# Minibinder variants against the T4 beta protein

The target is the T4 beta protein from Actinomycetes, and the sequence used here may represent one domain of it. The binding site is mostly helical. It combines a hydrophobic patch bordered by acidic residues with a stretch rich in arginine and histidine.

Target sequence: MAHSALTWVALRAKGGETSAITRMPRDHIHRVQPMMILDQASTAESQLSCAVRSAQHLHCHGRALAVDATDTEPSEFAPQGPLGALIDRLEAESDLFGSLPILPVVRHGATVQMAASIGRLGSETGTGVAVRLRPSAHLAVELARLLAAVRTPPSSTDIVLDLGFVESATTHTTDRVVSSVEAVKTTAEFRSLVLLSGSVPAQLDRRGAWRQDRHEEQLWHAATTQHTDVLFGDYGVVHPAPGQGWRARHVSVKYSCRAGWWYGRRPIPSPDDAESPSVDGPPRARAFRNVCRDLTDDAVFAGPDFSWGDHALSVAADGGAKGLGDSSKPIAFATSHHLAYLAGMGTAA

The starting design is an 84-residue minibinder: MSLLERLIRRLRELMSEEMIKKAFEELKEQGMSKEERKEEIKRIARSEIKEMLRQLKDEEEKQEFRREFETLLEDARDIMNDLP

A model of the two together, with the target as the first chain:
Amino acid sequence: MAHSALTWVALRAKGGETSAITRMPRDHIHRVQPMMILDQASTAESQLSCAVRSAQHLHCHGRALAVDATDTEPSEFAPQGPLGALIDRLEAESDLFGSLPILPVVRHGATVQMAASIGRLGSETGTGVAVRLRPSAHLAVELARLLAAVRTPPSSTDIVLDLGFVESATTHTTDRVVSSVEAVKTTAEFRSLVLLSGSVPAQLDRRGAWRQDRHEEQLWHAATTQHTDVLFGDYGVVHPAPGQGWRARHVSVKYSCRAGWWYGRRPIPSPDDAESPSVDGPPRARAFRNVCRDLTDDAVFAGPDFSWGDHALSVAADGGAKGLGDSSKPIAFATSHHLAYLAGMGTAA
Amino acid sequence: MSLLERLIRRLRELMSEEMIKKAFEELKEQGMSKEERKEEIKRIARSEIKEMLRQLKDEEEKQEFRREFETLLEDARDIMNDLP
């Protein structure tokens, strides 16, 4: 109950996701906890810039950015590693923005030395830690091991139970979730317990517009039947696993709504297939405009005032194709919408 | 008009789209690269704003000023990214 209004979202340290975070209004920031995942898909400098911008915006409104740097190549960031590099940058801002704490994340399989280092950082910043675990037969043993290493009280520890990709919300998957929740709750009473999963597939393989259930929500609803204090979390509008860097010959929008996922996907016209040159700008921008029109004509569209991204999607649907060829814009606008959707989800559930 | 309201108005004038574009063009004429110009504009803005922030005594007012500054920084970033 204390945390029933707070949802989590795992986001990559990329420009589109960062723009979406920096456009969150204060009342949404009070309801949504971003967890930024640093990895090897982008340069260290780009990811640090994204993390600093996100942390500054969240802190200005009273929230620490959660940061999971486990998937990085630490030597590409700095001798002190990715979290150390991030802290140094945030400290350089302190005379202007005040203290900018982060919530450090430790993952299953961390060495004792890594877990201890993360625990010290969480103590120094006053945020505690988040422990991100995958369900397994050894969940309780691994949790106990990490807790011993981080040396952080349960009241300052968030547990993120990470299912990753969920293709469907089967009875077997639901039973695994409930068993894992019970194992965590048997260990201690934590600051929060988050069920993290996502059902966006690695590749969209249809054209036009279609729906998919949000299996992450179905699983969360099933878990909260027995455990009302479990918080919702998802992976935004992308597939949970890394490797989403390849751009196909299509533009797509992944749009969360009460009915589930709305997907729109249109091919980028080749120059030989283009309509009259007097119409509509570059091919990618035209494809994006047309997907936005498909969305804004659909009853699932939340309206131009729902979020920064929804406003931008509406403008894109009505405007010229200029400036819309940037591949980060579909992600930025859809993520902005999704953050607003998540902010409302806590009050509805 | 309160001190906070006057400082926010001055902040908005300092970081207006017109002022950002003017400064960006002037630094380009000095031979600076796009990334150098972005960093220099951020450095100048930060220097100007430290004095404004010191004038505020109330922590709630300081936080409101910081929120406005953060918004304007992100707007300036978008403006500069779209310039040559």
């Amino acid at each position: 109950m204390a945390h029933s209004a707070l949802t989590w979202v795992a986001l990559r340290a990329k420009g589109g996701e960062t723009s979406a975070i920096t456009r969150m209004p204060r009342d949404h920031i009070h309801r949504v906890q971003p967890m930024m995942i640093l990895d090897q898909a982008s340069t260290a400098e780009s990811q640090l810039s994204c993390a600093v911008r996100s942390a500054q915006h969240l802190h200005c409104h009273g929230r620490a950015l959660a940061v999971d740097a486990t998937d990085t190549e630490p030597s590409e960031f700095a001798p002190q590693g990715p979290l150390g590099a991030l802290i140094d940058r945030l400290e350089a801002e302190s005379d202007l923005f005040g203290s900018l704490p982060i919530l450090p994340v430790v993952r299953h399989g961390a060495t004792v030395q890594m877990a201890a280092s993360i625990g010290r950082l969480g103590s120094e910043t006053g945020t505690g830690v988040a422990v991100r675990l995958r369900p397994s037969a050894h969940l309780a043993v691994e949790l106990a091991r990490l807790l011993a290493a981080v040396r952080t009280p349960p009241s300052s520890t968030d547990i993120v139970l990470d299912l990753g990709f969920v293709e469907s919300a089967t009875t077997h998957t639901t039973d695994r979730v409930v068993s894992s929740v019970e194992a965590v709750k048997t260990t201690a009473e934590f600051r929060s317990l988050v069920l993290l999963s996502g059902s966006v597939p690695a590749q969209l393989d249809r054209r036009g517009a279609w729906r998919q259930d949000r299996h992450e929500e179905q699983l969360w609803h099933a878990a909260t039947t027995q455990h009302t204090d479990v918080l919702f979390g998802d992976y935004g509008v992308v597939h949970p696993a890394p490797g989403q860097g390849w751009r196909a010959r299509h533009v797509s929008v992944k749009y969360s709504c009460r009915a589930g996922w709305w997907y729109g996907r249109r091919p980028i016209p080749s120059p030989d297939d283009a309509e009259s040159p007097s119409v509509d700008g570059p091919p990618r921008a035209r494809a994006f405009r047309n997907v936005c029109r498909d969305l804004t004509d659909d009853a699932v569209f939340a309206g131009p005032d729902f979020s920064w991204g929804d406003h931008a999607l509406s403008v894109a649907a009505d405007g010229g194709a200029k400036g819309l060829g940037d591949s980060s814009k579909p992600i930025a606008f859809a993520t902005s919408h999704h953050l607003a959707y998540l902010a409302g989800m806590g009050t509805a559930a | 008009m309160s001190l906070l309201e006057r400082l926010i108005r001055r902040l908005r004038e300092l970081m207006s789209e017109e002022m950002i574009k003017k400064a960006f063009e002037e630094l380009k004429e000095q031979g600076m690269s796009k990334e150098e110009r972005k960093e220099e504009i951020k450095r100048i803005a930060r220097s100007e704003i430290k004095e404004m922030l010191r004038q505020l005594k109330d922590e709630e007012e300081k936080q409101e000023f910081r929120r406005e500054f953060e918004t304007l920084l992100e707007d300036a970033r978008d403006i500069m990214n779209d310039l040559p």

All structures and outcomes here are computed predictions, and none has been measured in the lab.

The binder meets the site with helices 3 and 4. On helix 3, R46 and K50 form salt bridges with target E93 and D95 respectively, and both join binder L53 around target L96. On helix 4, R66 hydrogen-bonds to the backbone of target L96 and rests against F97, while binder F69 touches both of those residues. Binder R67 and E70 lie against target C60. Farther along, binder E74 and R77 face target R53, and binder D75 and D78 pair with target R23.

Every mutation below is in the binder. Each variant is built on the running best, initially the starting design, and compared with it.

## 1. K50N

K50N, on helix 3, is expected to hurt. The lysine forms a salt bridge with target D95 and lies against target L96. Asparagine is shorter and neutral, so it probably serves neither role well. The variant cannot be placed reliably on the target, and the running best keeps K50.

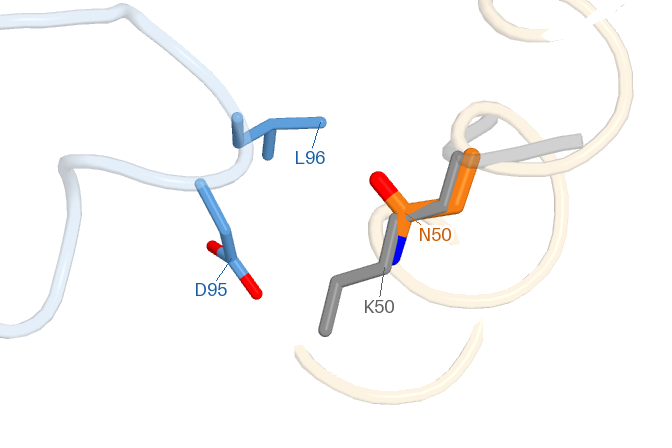
K50N beside target D95 and L96, with the variant laid onto the earlier design's pose and the old side chain in gray, the new one in orange and target residues in blue. In every panel, a dashed line is a polar contact in that particular model; only those that persist from model to model count as bonds in the text.

## 2. R67L

With R67L on helix 4, the design is expected to be a weaker binder. The arginine hydrogen-bonds to the backbone of target C60 and contacts C60 and H61, although it sits near the positive charge of target R26. Leucine removes that repulsion, but its side chain cannot donate a hydrogen bond, which may be the greater loss. No dependable binding arrangement emerges, and R67 stays.

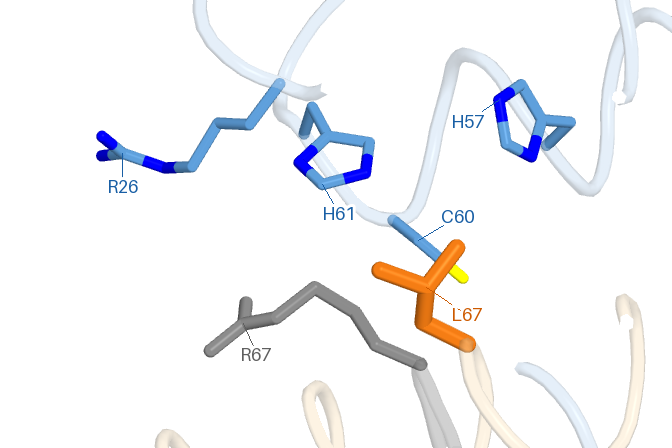
R67L with target R26, H57, C60 and H61.

## 3. E70G+R77G

The helix 4 pair E70G+R77G is expected to weaken binding. Binder E70 hydrogen-bonds to target H57 and touches C60, while binder R77 lies along target R53. Glycine removes both side chains and tends to destabilize a helix. Either effect could matter, but the predicted placement is uncertain and the two mutations cannot be judged separately. Neither is kept.

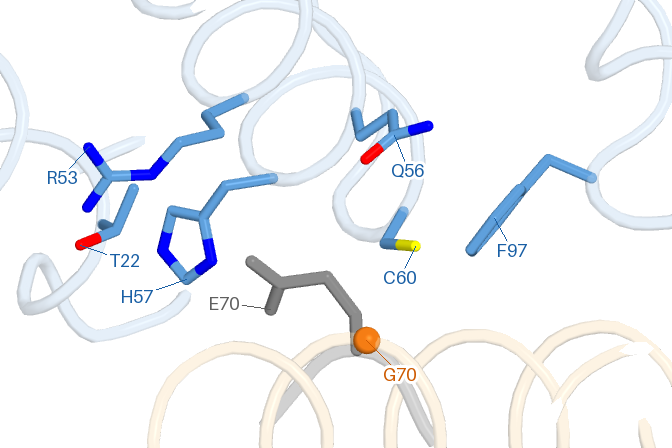
E70G, laid onto the earlier design's pose, with target T22, R53, Q56, H57, C60 and F97.

## 4. E70H+D78W

E70H+D78W, also on helix 4, is expected to leave binding about the same. H70 gives up the hydrogen bond to target H57 and settles against target Q56, H57 and F97. W78 trades the salt bridge with target R23 for contact with target W308, K329 and F333, and binder D82 gains a salt bridge to K329.

The new contacts may roughly offset the lost ones, though each mutation's share is unknown. The starting design remains the running best.

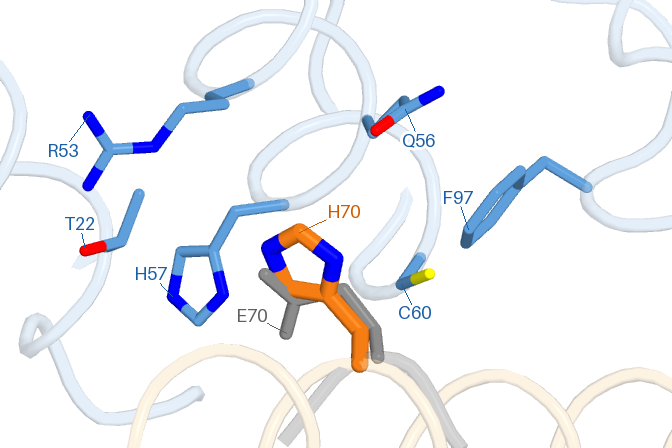
E70H among target T22, R53, Q56, H57, C60 and F97.

## 5. K50Q

The K50Q variant is expected to be a weaker binder. Glutamine reaches farther than asparagine, but it too lacks the charge that pairs lysine with target D95, and its own contacts cannot be assigned with confidence. The two amide variants suggest that lysine's charge, or its long aliphatic stem beside target L96, is useful in the starting design. K50 is retained.

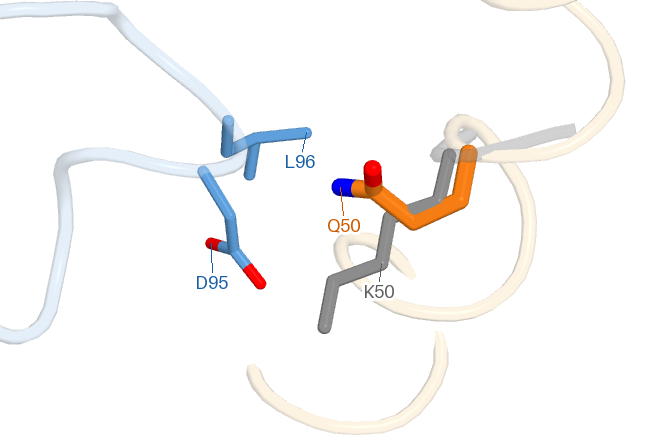
K50Q, overlaid on the earlier design's pose, with target D95 and L96.

## 6. D78L

D78L, late in helix 4, is expected to hurt. It removes a salt bridge with target R23 and offers a nonpolar side chain where that charged partner waits. The complex is too uncertain to show any replacement contacts. Losing the bridge without compensation is a plausible cause, since the variant containing W78 loses it too but gains other contacts and holds level. D78 stays.

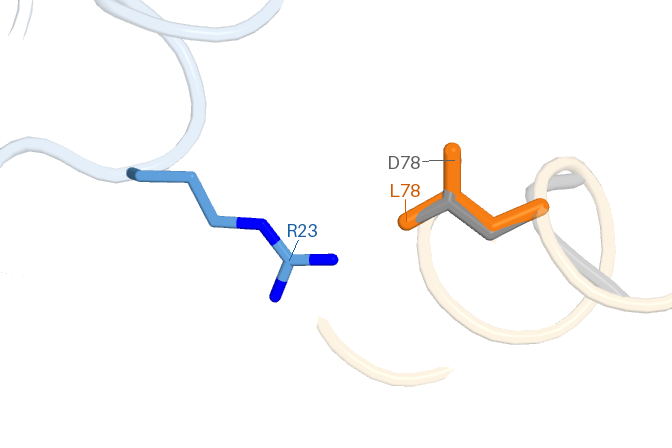
D78L, overlaid on the earlier design's pose, next to target R23.

## 7. R67E

Reversing a charge with R67E is expected to give a weaker binder. Glutamate could in principle attract target R26, but no reliable bound structure supports that pairing. Like leucine, it cannot donate arginine's hydrogen bond to the backbone of target C60. The two results suggest that arginine's fit against target C60 and H61 outweighs the nearby repulsion, and R67 is kept.

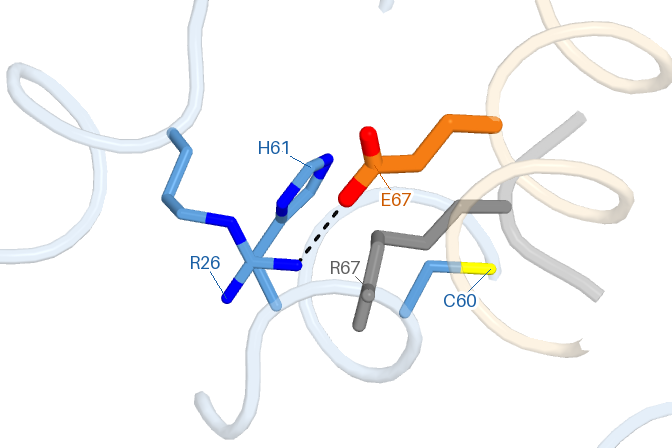
R67E with target R26, C60 and H61.

## 8. R77E

R77E, another charge reversal on helix 4, is expected to hurt. Binder R77 rests against target R53 despite their like charges, so glutamate looks like a natural partner. The variant has no trustworthy placement, however, and the contacts do not explain the result. One possibility is that another acid near binder E74, D75 and D78 concentrates too much negative charge. The running best is unchanged.

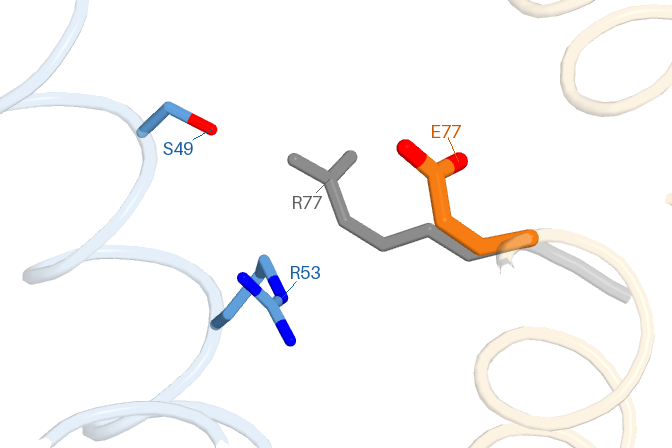
R77E, laid onto the earlier design's pose, with target S49 and R53.

## 9. R46Y+E70F

R46Y+E70F, which puts an aromatic ring on each interface helix, is expected to help. On helix 3, Y46 replaces the salt bridge to target E93 with a hydrogen bond to target Q56, and lies against target E93, L96 and F97. On helix 4, F70 loses the hydrogen bond to target H57 and contacts target Q56, C60 and F97. Binder I49 also reaches F97, while binder K50 loses its salt bridge to target D95.

Fuller burial of the target's hydrophobic patch probably outweighs the lost polar interactions, though neither mutation can be credited alone. Both enter the running best.

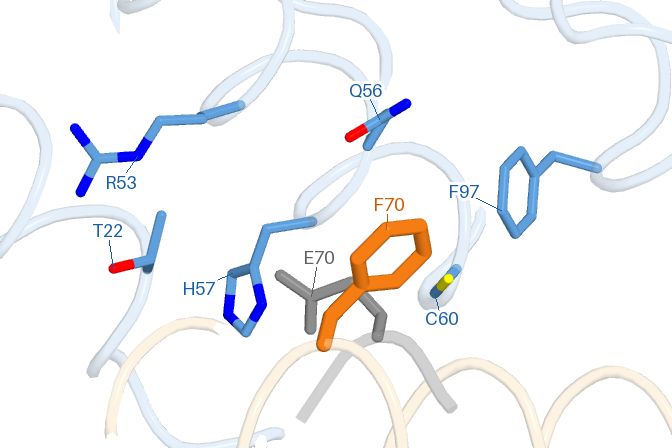
E70F among target T22, R53, Q56, H57, C60 and F97.

## 10. Y46F+R77P

With Y46F+R77P, the design is expected to be a much weaker binder. F46 lacks the hydroxyl that lets tyrosine bond to target Q56. P77 removes the arginine beside target R53, and proline, having no backbone amide hydrogen, is likely to distort helix 4. That makes proline a reasonable suspect, but the mutations come together and the binding geometry is unresolved. The running best keeps Y46 and R77.

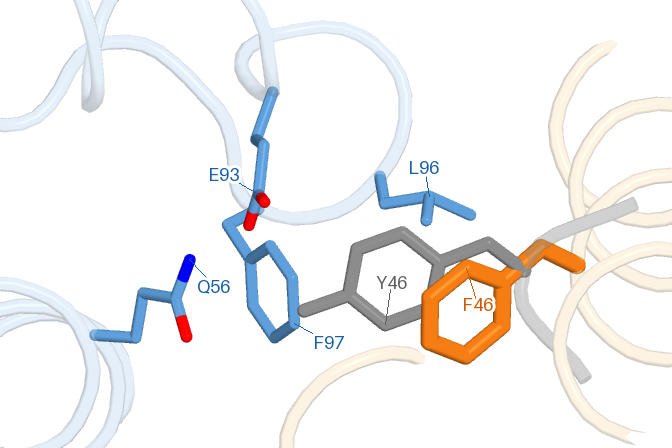
Y46F with target Q56, E93, L96 and F97.

## 11. F69A

F69A, on helix 4, is expected to help greatly. In the running best, F69 touches target F97, whereas the alanine makes no consistent contact with the target.

The accompanying changes appear on helix 3. Binder Y46 moves its hydrogen bond from target Q56 to E93 and leaves F97. Binder I49 shifts from target F97 to L96, and binder K50 comes against target D95. With F70 now next door, the ring at 69 may crowd the patch, so that removing it lets the helices seat better. A69 is carried forward.

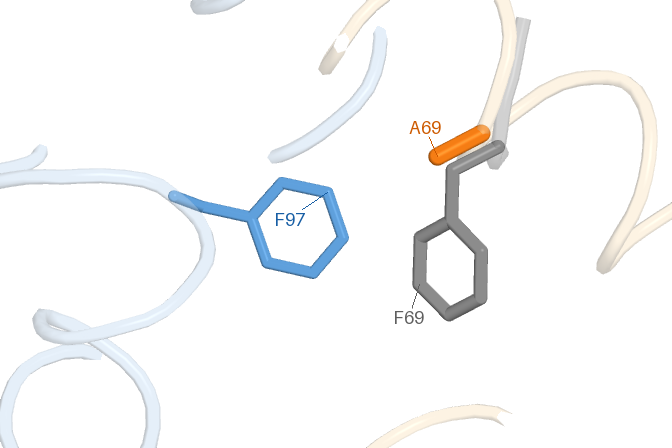
F69A beside target F97.

## 12. I49L

I49L, on helix 3, is expected to make a stronger binder. Both side chains contact target L96, and the new interaction is a salt bridge from binder K42 to target E93. Leucine branches farther from the backbone and generally suits a helix better than isoleucine, so it may adjust the local fit enough to bring K42 into reach. The variant becomes the running best.

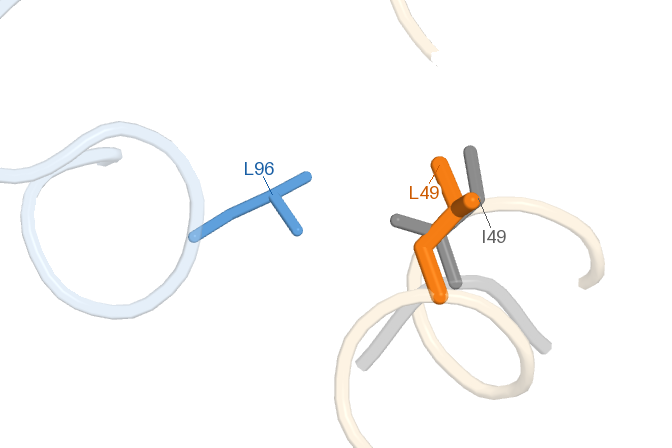
I49L beside target L96.

## 13. Q63R

Q63R, on helix 4, is expected to weaken binding. The glutamine only grazes target H59 and C60, and the arginine finds no lasting partner on the target. So small a change in contacts does not account for the result, although extra bulk and positive charge near binder R66 and R67 could be unfavorable. Q63 stays.

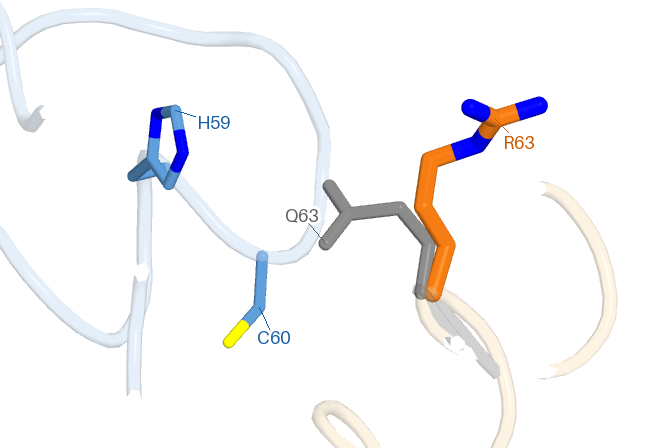
Q63R with target H59 and C60.

## 14. F70V+R77M

F70V+R77M, both on helix 4, is expected to hurt severely. By this point, binder F70 nestles among target T22, R53, Q56, H57 and F97, a surface that valine is probably too small to cover. Methionine also replaces the arginine lying along target R53. The variant yields no credible complex, and the loss cannot be divided between the mutations. Neither is adopted.

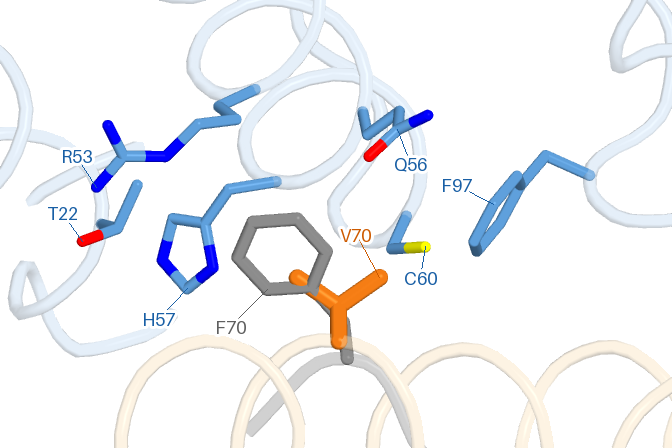
F70V among target T22, R53, Q56, H57, C60 and F97.

## The overall best design

Variant 12 ranks highest. It carries R46Y+I49L+F69A+E70F and is expected to be a much stronger binder than the starting design.

Its sequence is: MSLLERLIRRLRELMSEEMIKKAFEELKEQGMSKEERKEEIKRIAYSELKEMLRQLKDEEEKQEFRREAFTLLEDARDIMNDLP

Its interface is predicted with confidence. The salt bridge between binder K50 and target D95 is present again, and binder D82 pairs with target K329.

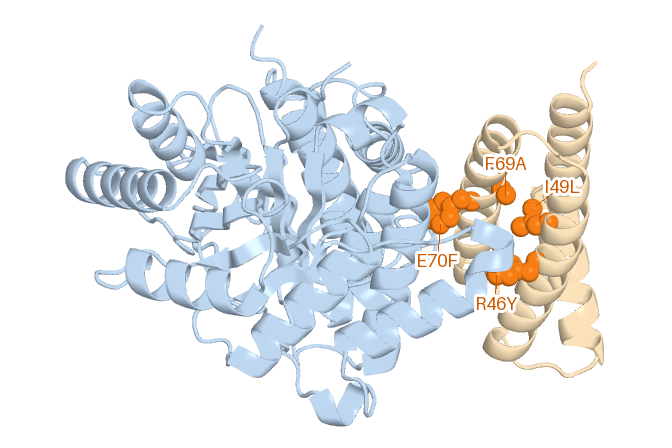
The whole final complex, with the target in pale blue, the binder in pale orange and the side chains that differ from the start as orange spheres.

## What this target wants from a binder

The predictions favor hydrophobic cover for target L96 and F97, with charged partners around the rim. On binder helix 3, this means leucines at 49 and 53, a tyrosine at 46 that also hydrogen-bonds to target E93, and lysines at 42 and 50 for target E93 and D95. On helix 4, the best combination has a large aromatic at 70 and a small side chain at 69.

The favored design also keeps arginines at 66 and 67, which bond to the target backbone, and at 77, despite its like-charged neighbor on the target. Acidic side chains at binder position 74, at 75 and 78, and at 82 meet target R53, R23 and K329 respectively.

The predictions disfavor neutral amides at binder position 50, arginine at 63, leucine or glutamate at 67, glutamate at 77 and leucine at 78. Small residues at 70 and glycine or proline in helix 4 also look risky, although that evidence comes only from paired mutations.